# Binder mutations against CbiX

The target is the bacterial cobalamin biosynthesis protein CbiX.

Target sequence: MAKLLFLGVHGSADPTNAAMPFIMANGAKQAGHEAQIVLANEAVDLLTGPVAENLVPFGWPPFKEILAETLAAKIPIHV

Starting minibinder: SELERIREAAIEMKKRLSKLLGNLLDIEVSYSIDEDGTKLVYVTLRKKKPISPSDLLKINSIINEIVEKYLDDDNTVVIVIMN

Structure prediction before any mutation:
């Protein structure tokens, strides 16, 4: 079991890049690794209700669905 | 040694990601040692073009395989940054 930390620095102005740390952390957990997420810079507001509910990355599922998987997997998110 | 494993991981990660996705992505791998002696391996992925969902899943799979092979110990943390 490896330990991975995913740094998110993009906020709602860049929806696709904002979602990527969560997508990758979910994948690392599914692979049997320990995963955590750190949000910095513009990413610090991604967990606010309006942002979490409304962000849709181009070509991806809605961010709220990606985040729901992260939370269900109990992946720590640090701000 | 742990440093040799980090170096091997970096070489294989760059090789595999560049082979499959080199037109979409630049990869940098570096490391540091923090005050507690923890090895921090930084994997920085710089997009050159938009990355599709299927491409990101491939990137994630390759990273997870290499981390499992070379960096699977209690004293190493792999830090992934997508720019």

All structures and binding effects described here are predictions, not measurements.

## 1. N60R, M82I, N83L

Problem: Binder Asn60, in helix 2, hydrogen-bonds to the backbone of target Met24. In strand 3, Met82 contacts target Met20 and Asn83 grazes target His10. Are N60R, M82I and N83L expected to enhance or reduce affinity?

Solution: They are expected to enhance it, and this variant becomes the current lead. Arg60 hydrogen-bonds to the backbone of target Ile23 and lies along Met24 and Gly27. Ile82 covers both target methionines, while Leu83 stays peripheral. Arginine's reach and isoleucine's nonpolar fit may both help.

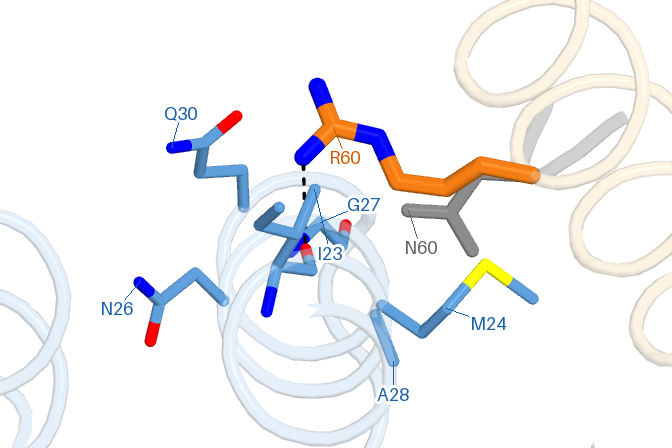
N60R near target Ile23, Met24 and Gly27, with the old side chain gray, the new one orange and target residues blue. These views use one predicted model apiece and draw its polar contacts as dashes; the discussion ignores those that don't recur across predictions.

## 2. R60K, N64D

Problem: Binder Arg60 bonds to target Ile23, and Asn64, a turn further along, bonds to target Gly27 and His33. Would R60K and N64D strengthen the grip?

Solution: No, the predicted grip is far weaker. Both positions lose their hydrogen bonds. Lysine lacks arginine's broad donor group, and aspartate's side chain cannot donate to a backbone carbonyl, so either could be responsible.

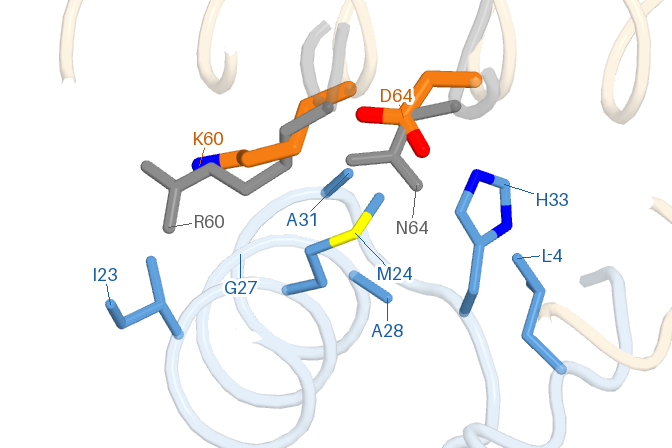
R60K and N64D near target Ile23, Gly27 and His33.

## 3. R60K, V80I, I82K

Problem: Binder Val80 pairs with the target strand at Leu5 and Leu7, while Arg60 and Ile82 both touch target Met24. Do R60K, V80I and I82K improve binding?

Solution: No, modelled binding is far worse. The pose shifts, with binder Ile79 now pairing with target Lys3 and Leu5. Lys60 keeps only target Gly27, and Lys82 leaves the methionines for Leu7. A charge probably suits that nonpolar patch poorly.

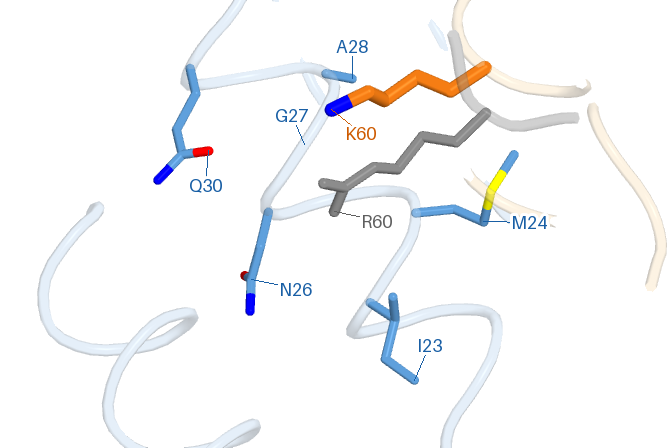
R60K near target Ile23, Met24 and Gly27.

## 4. P53V, R60K

Problem: In helix 2, binder Pro53 rests against target Gly59 and Trp60, and Arg60 bonds to target Ile23. What is the expected effect of P53V with R60K?

Solution: Binding is expected to diminish sharply. Val53 keeps only the tryptophan, which binder Leu57 no longer reaches, and Lys60 again makes no hydrogen bond. Both changes may loosen the helix's seating.

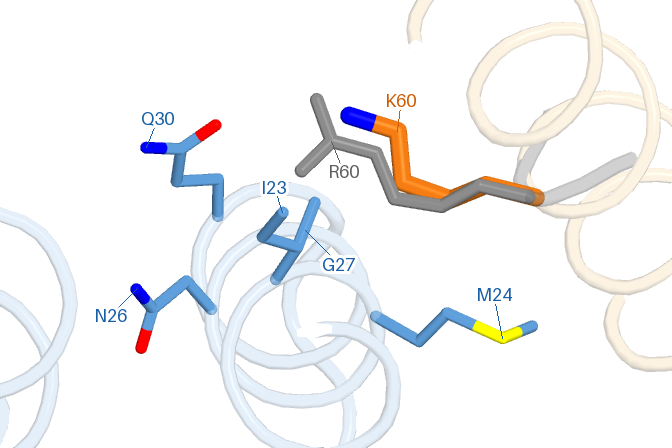
R60K beside target Ile23, Met24 and Gly27.

## 5. K47R, L56R

Problem: Binder Lys47, in strand 2, hydrogen-bonds to target Asn17. Leu56, in helix 2, nestles among target Met20, Ile23, Met24 and Trp60. Should K47R and L56R raise or lower affinity?

Solution: They are expected to lower it greatly. Arg47 gains a salt bridge to target Asp14, and Arg56 bonds to the backbone of target Phe58 but leaves Ile23 and Met24. The new polar contacts probably cannot repay the lost hydrophobic packing.

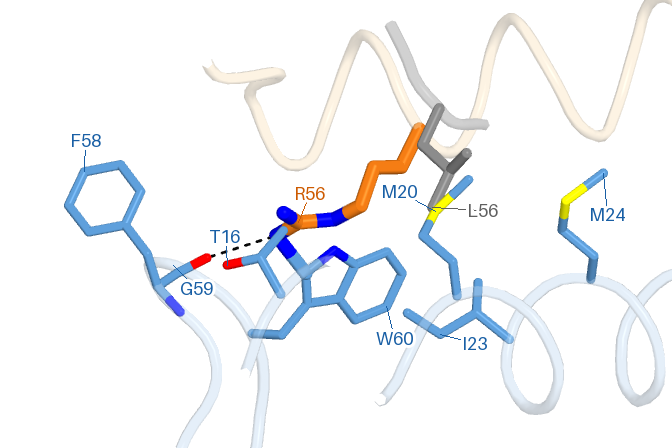
L56R near target Met20, Ile23, Met24, Phe58 and Trp60.

## 6. K47N, V67A, D72A

Problem: Binder Lys47 bonds to target Asn17, Val67 in helix 2 touches target Leu4, and the loop residue Asp72 touches target Ala2. Would K47N, V67A and D72A tighten the hold?

Solution: No, predicted binding stays roughly where it was, and the current lead is kept. Asn47 preserves the hydrogen bond, suggesting that a positive charge is dispensable there. Ala67 only skims the target, while Ala72 adds target Met1.

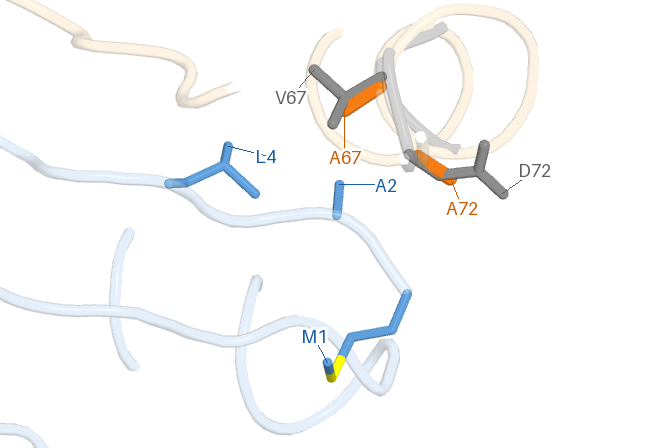
D72A and V67A near target Met1, Ala2 and Leu4.

## 7. L56I, R60K

Problem: Binder Leu56 and Arg60 both meet target Ile23 and Met24. Does the binder do better with L56I and R60K?

Solution: No, it is predicted to bind worse. Neither new residue reaches that pair, although Ile56 retains target Met20 and Trp60. Isoleucine branches closer to the backbone than leucine, so shape may matter alongside the missing arginine hydrogen bond.

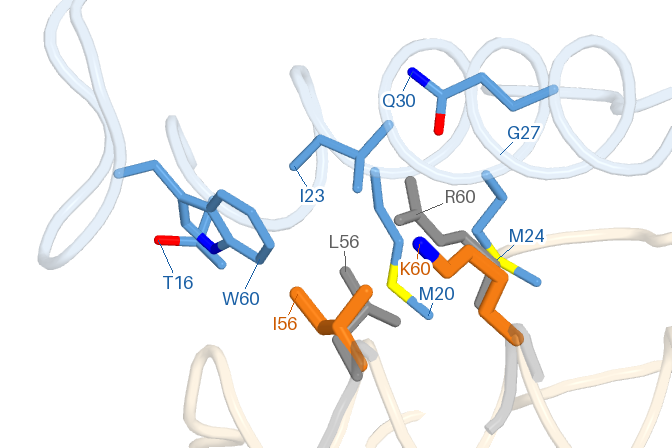
L56I and R60K near target Met20, Ile23, Met24 and Trp60.

## 8. L57N, E68I

Problem: In helix 2, binder Leu57 leans on target Trp60 and Glu68 on target His33. How should L57N and E68I affect binding?

Solution: They are expected to diminish it. Asn57 makes no lasting contact, and Ile68 only brushes the histidine. A short polar side chain is probably poor cover for the tryptophan ring.

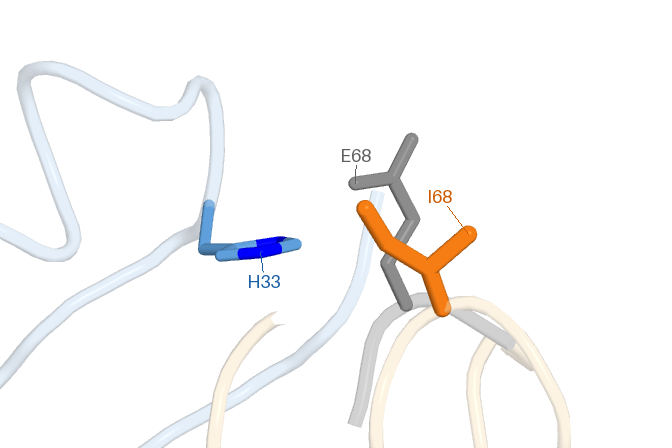
E68I beside target His33.

## 9. I59K, I63Y, V77I

Problem: Binder Ile59 and Ile63, in helix 2, lightly touch target Met24. Val77, in strand 3, grazes target Lys3 and Leu5. Are I59K, I63Y and V77I likely to enhance or reduce affinity?

Solution: A large reduction is predicted. Tyr63 presses against target Leu4 and Met24, Lys59 loses contact and Ile77 remains marginal. Binder Leu56 and Ile82 both lose target Met24, perhaps because the bulky ring crowds them out.

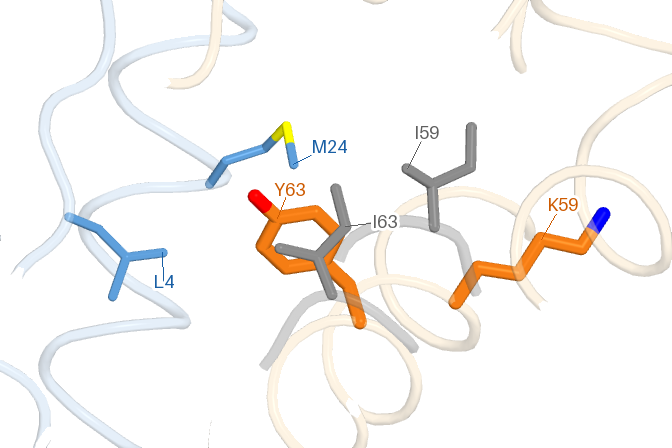
I63Y and I59K near target Leu4 and Met24.

## 10. K47E, E68I, I81L

Problem: Binder Lys47 bonds to target Asn17, Glu68 touches target His33, and Ile81 in strand 3 touches target Leu7. Would K47E, E68I and I81L strengthen the grip?

Solution: No, the modelled grip weakens. All keep those partners, but Glu47 sits near target Asp14, and binder Asn64 loses target His33. Repulsion between the acids may contribute.

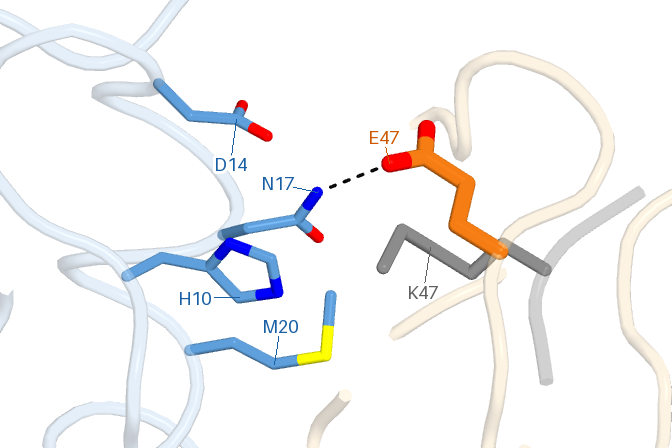
K47E near target Asp14 and Asn17.

## 11. R60S, E68L

Problem: Binder Arg60 spans target Ile23, Met24 and Gly27, while Glu68 meets target His33. Do R60S and E68L make binding better?

Solution: No, predicted binding falls. Leu68 keeps the histidine contact, but Ser60 merely grazes target Met24. Serine seems too short to replace arginine's hydrogen bond and packing.

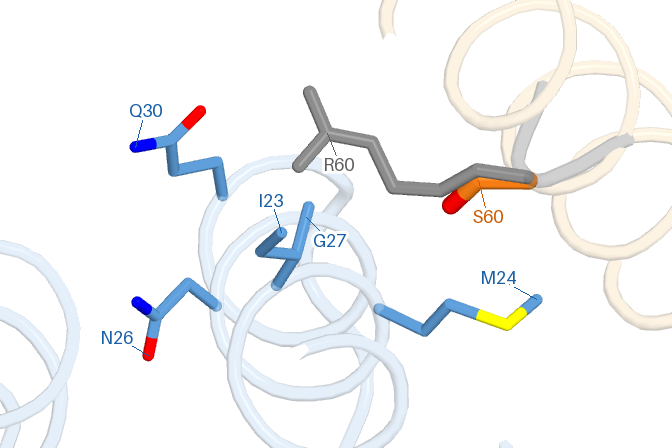
R60S near target Ile23, Met24 and Gly27.

## 12. P53W, T76W

Problem: Binder Pro53 sits against target Gly59 and Trp60, and Thr76 in strand 3 skims target Lys3. What is expected from P53W and T76W?

Solution: Binding is expected to diminish greatly. Trp53 reaches target Ile23, Trp60 and Pro61, while Trp76 adds little. Binder Leu56 loses target Met24 and Leu57 loses target Trp60, suggesting that the large ring displaces useful packing.

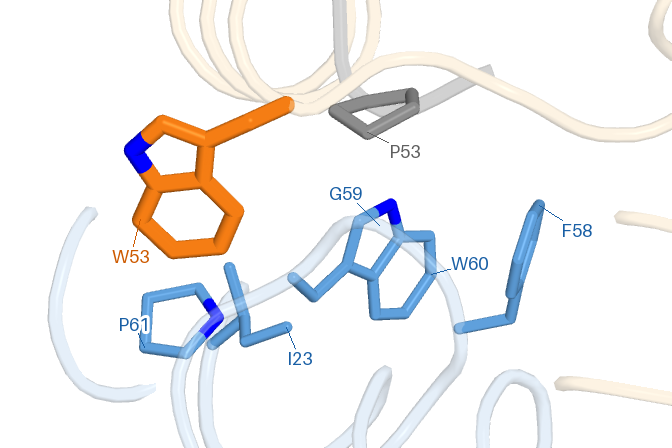
P53W near target Ile23, Trp60 and Pro61.

## 13. K47E, I79E, L83F

Problem: Binder Lys47 bonds to target Asn17. In strand 3, Ile79 lies against target Leu5, and Leu83 brushes target Val9 and His10. Should K47E, I79E and L83F raise or lower affinity?

Solution: They are expected to lower it. Glu47 keeps its hydrogen bond and Phe83 settles against target Val9, but binder Ile82 loses target Met24. Glu79 places a charge against the target leucine, plausibly a poor match.

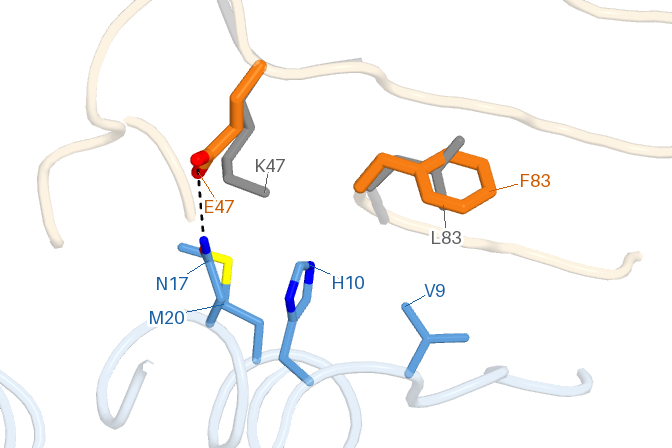
K47E and L83F near target Val9, His10 and Asn17.

## 14. P53T, V77E, V78F

Problem: Binder Pro53 contacts target Gly59 and Trp60. Val77 grazes target Lys3 and Leu5, and Val78 pairs with their backbone. Would P53T, V77E and V78F tighten the hold?

Solution: No, the predicted hold is much weaker. Thr53 bonds to the backbone of target Gly59, Glu77 contacts target Lys3, and Phe78 adds target Leu4. Binder Asn64, however, loses target His33, so these gains may come at the expense of the helix's fit.

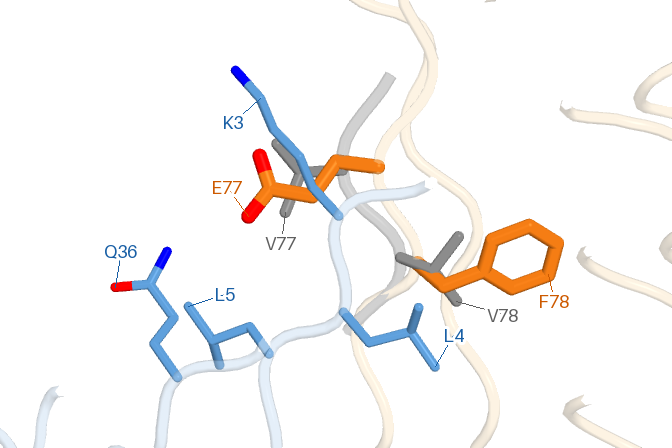
V78F and V77E near target Lys3, Leu4 and Leu5.

## 15. V67T, E68D

Problem: Binder Val67 touches target Leu4, and Glu68 touches target His33. Do V67T and E68D improve binding?

Solution: No, computed binding is worse. Both keep their partners, though binder Leu56 loses target Met24 and Lys47 trades target Asn17 for Asp14. Threonine's hydroxyl may suit the leucine poorly, but the contacts give no clear explanation.

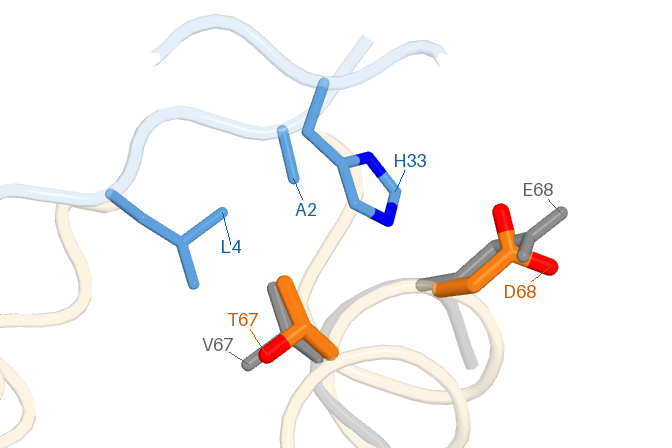
V67T and E68D near target Leu4 and His33.

## 16. L56F, E68P

Problem: Binder Leu56 fills the patch formed by target Met20, Ile23, Met24 and Trp60, and Glu68 meets target His33. What effect should L56F and E68P have?

Solution: Little effect on binding is expected, and the current lead stays. Phe56 retains the whole patch, and Pro68 touches target Ala2 and His33. The patch apparently accepts an aromatic ring that covers the same surface.

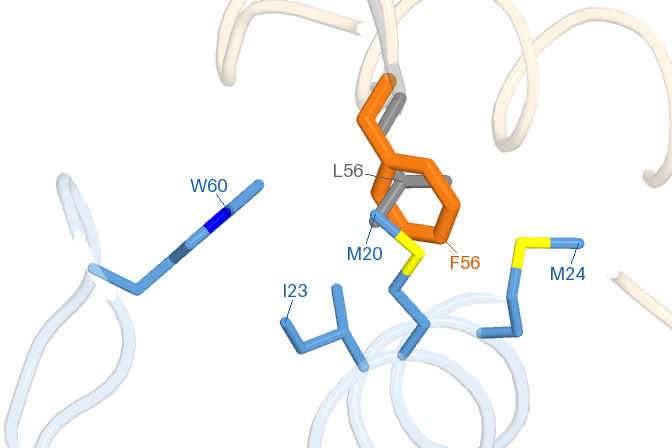
L56F among target Met20, Ile23, Met24 and Trp60.

## 17. P53K, V78I

Problem: Binder Pro53 rests on target Gly59 and Trp60, while Val78 pairs with target Lys3 and Leu5. Are P53K and V78I expected to enhance or reduce affinity?

Solution: They are expected to reduce it. Ile78 preserves the pairing, but Lys53 loses target Gly59 and binder Leu56 loses target Met24. Proline's compact, rigid ring may seat the helix better than its replacements do.

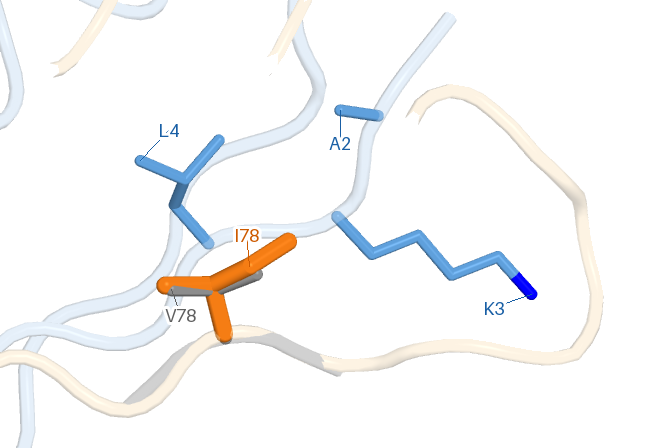
V78I near target Ala2, Lys3 and Leu4.

## 18. V67A, E68G

Problem: Binder Val67 lies against target Leu4, and Glu68 against target His33. Would V67A and E68G strengthen the grip?

Solution: Yes, predicted binding strengthens, and this variant becomes the current lead. Ala67 keeps the leucine contact, while Gly68 only skims the target. Binder Asn64 gains target Ala28, and Val78 gains target Leu4. Less bulk may let neighbors settle closer. V67A brought no net gain in variant 6, which hints that glycine or the combination matters.

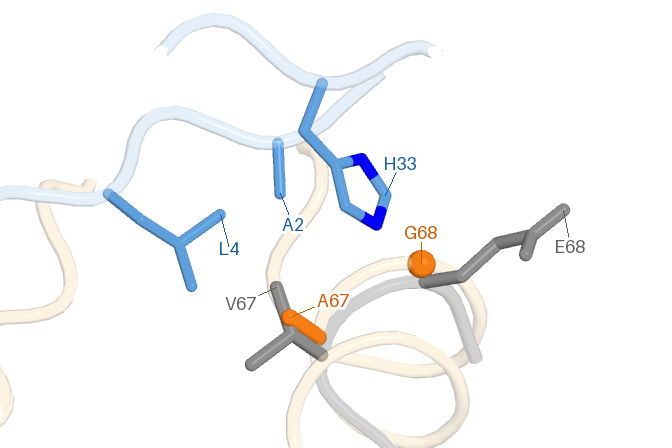
V67A and E68G near target Ala2, Leu4 and His33.

## What the target wants

The best design overall is variant 18, which carries N60R, V67A, E68G, M82I and N83L and has a confidently predicted interface.

Final sequence: SELERIREAAIEMKKRLSKLLGNLLDIEVSYSIDEDGTKLVYVTLRKKKPISPSDLLKIRSIINEIAGKYLDDDNTVVIVIIL

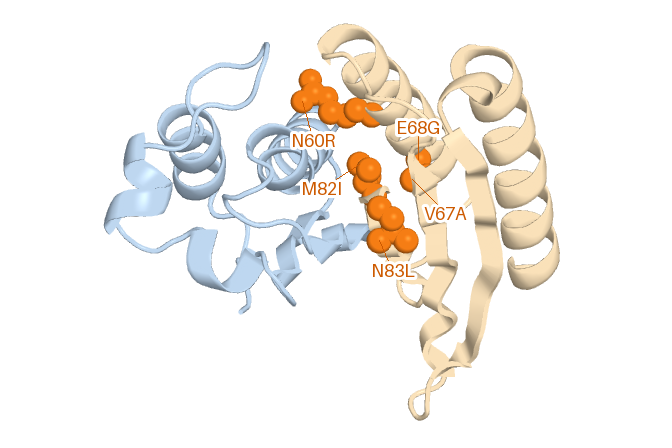
The whole final complex, with the target pale blue, the binder pale orange and side chains that differ from the start as orange spheres.

Every variant combines mutations, so preferences at single positions are inferences. The predictions favor a binder strand whose Val78 and Val80 pair with the backbone of target Lys3, Leu5 and Leu7. Nonpolar side chains suit binder positions 79 to 82, with Ile82 covering target Met20 and Met24.

Along helix 2, they favor Pro53 and Leu57 against target Trp60, and leucine or phenylalanine at binder position 56. Binder Arg60 and Asn64 supply hydrogen bonds to the target backbone, and the small Ala67 and Gly68 work well together. Binder position 47 appears to suit lysine or asparagine facing target Asn17.

The predictions argue against charges at binder positions 56, 79 and 82, an acid at 47 or 64, and replacing Pro53 or Arg60. They also discourage added bulk that pulls the binder off target Met24 or Trp60.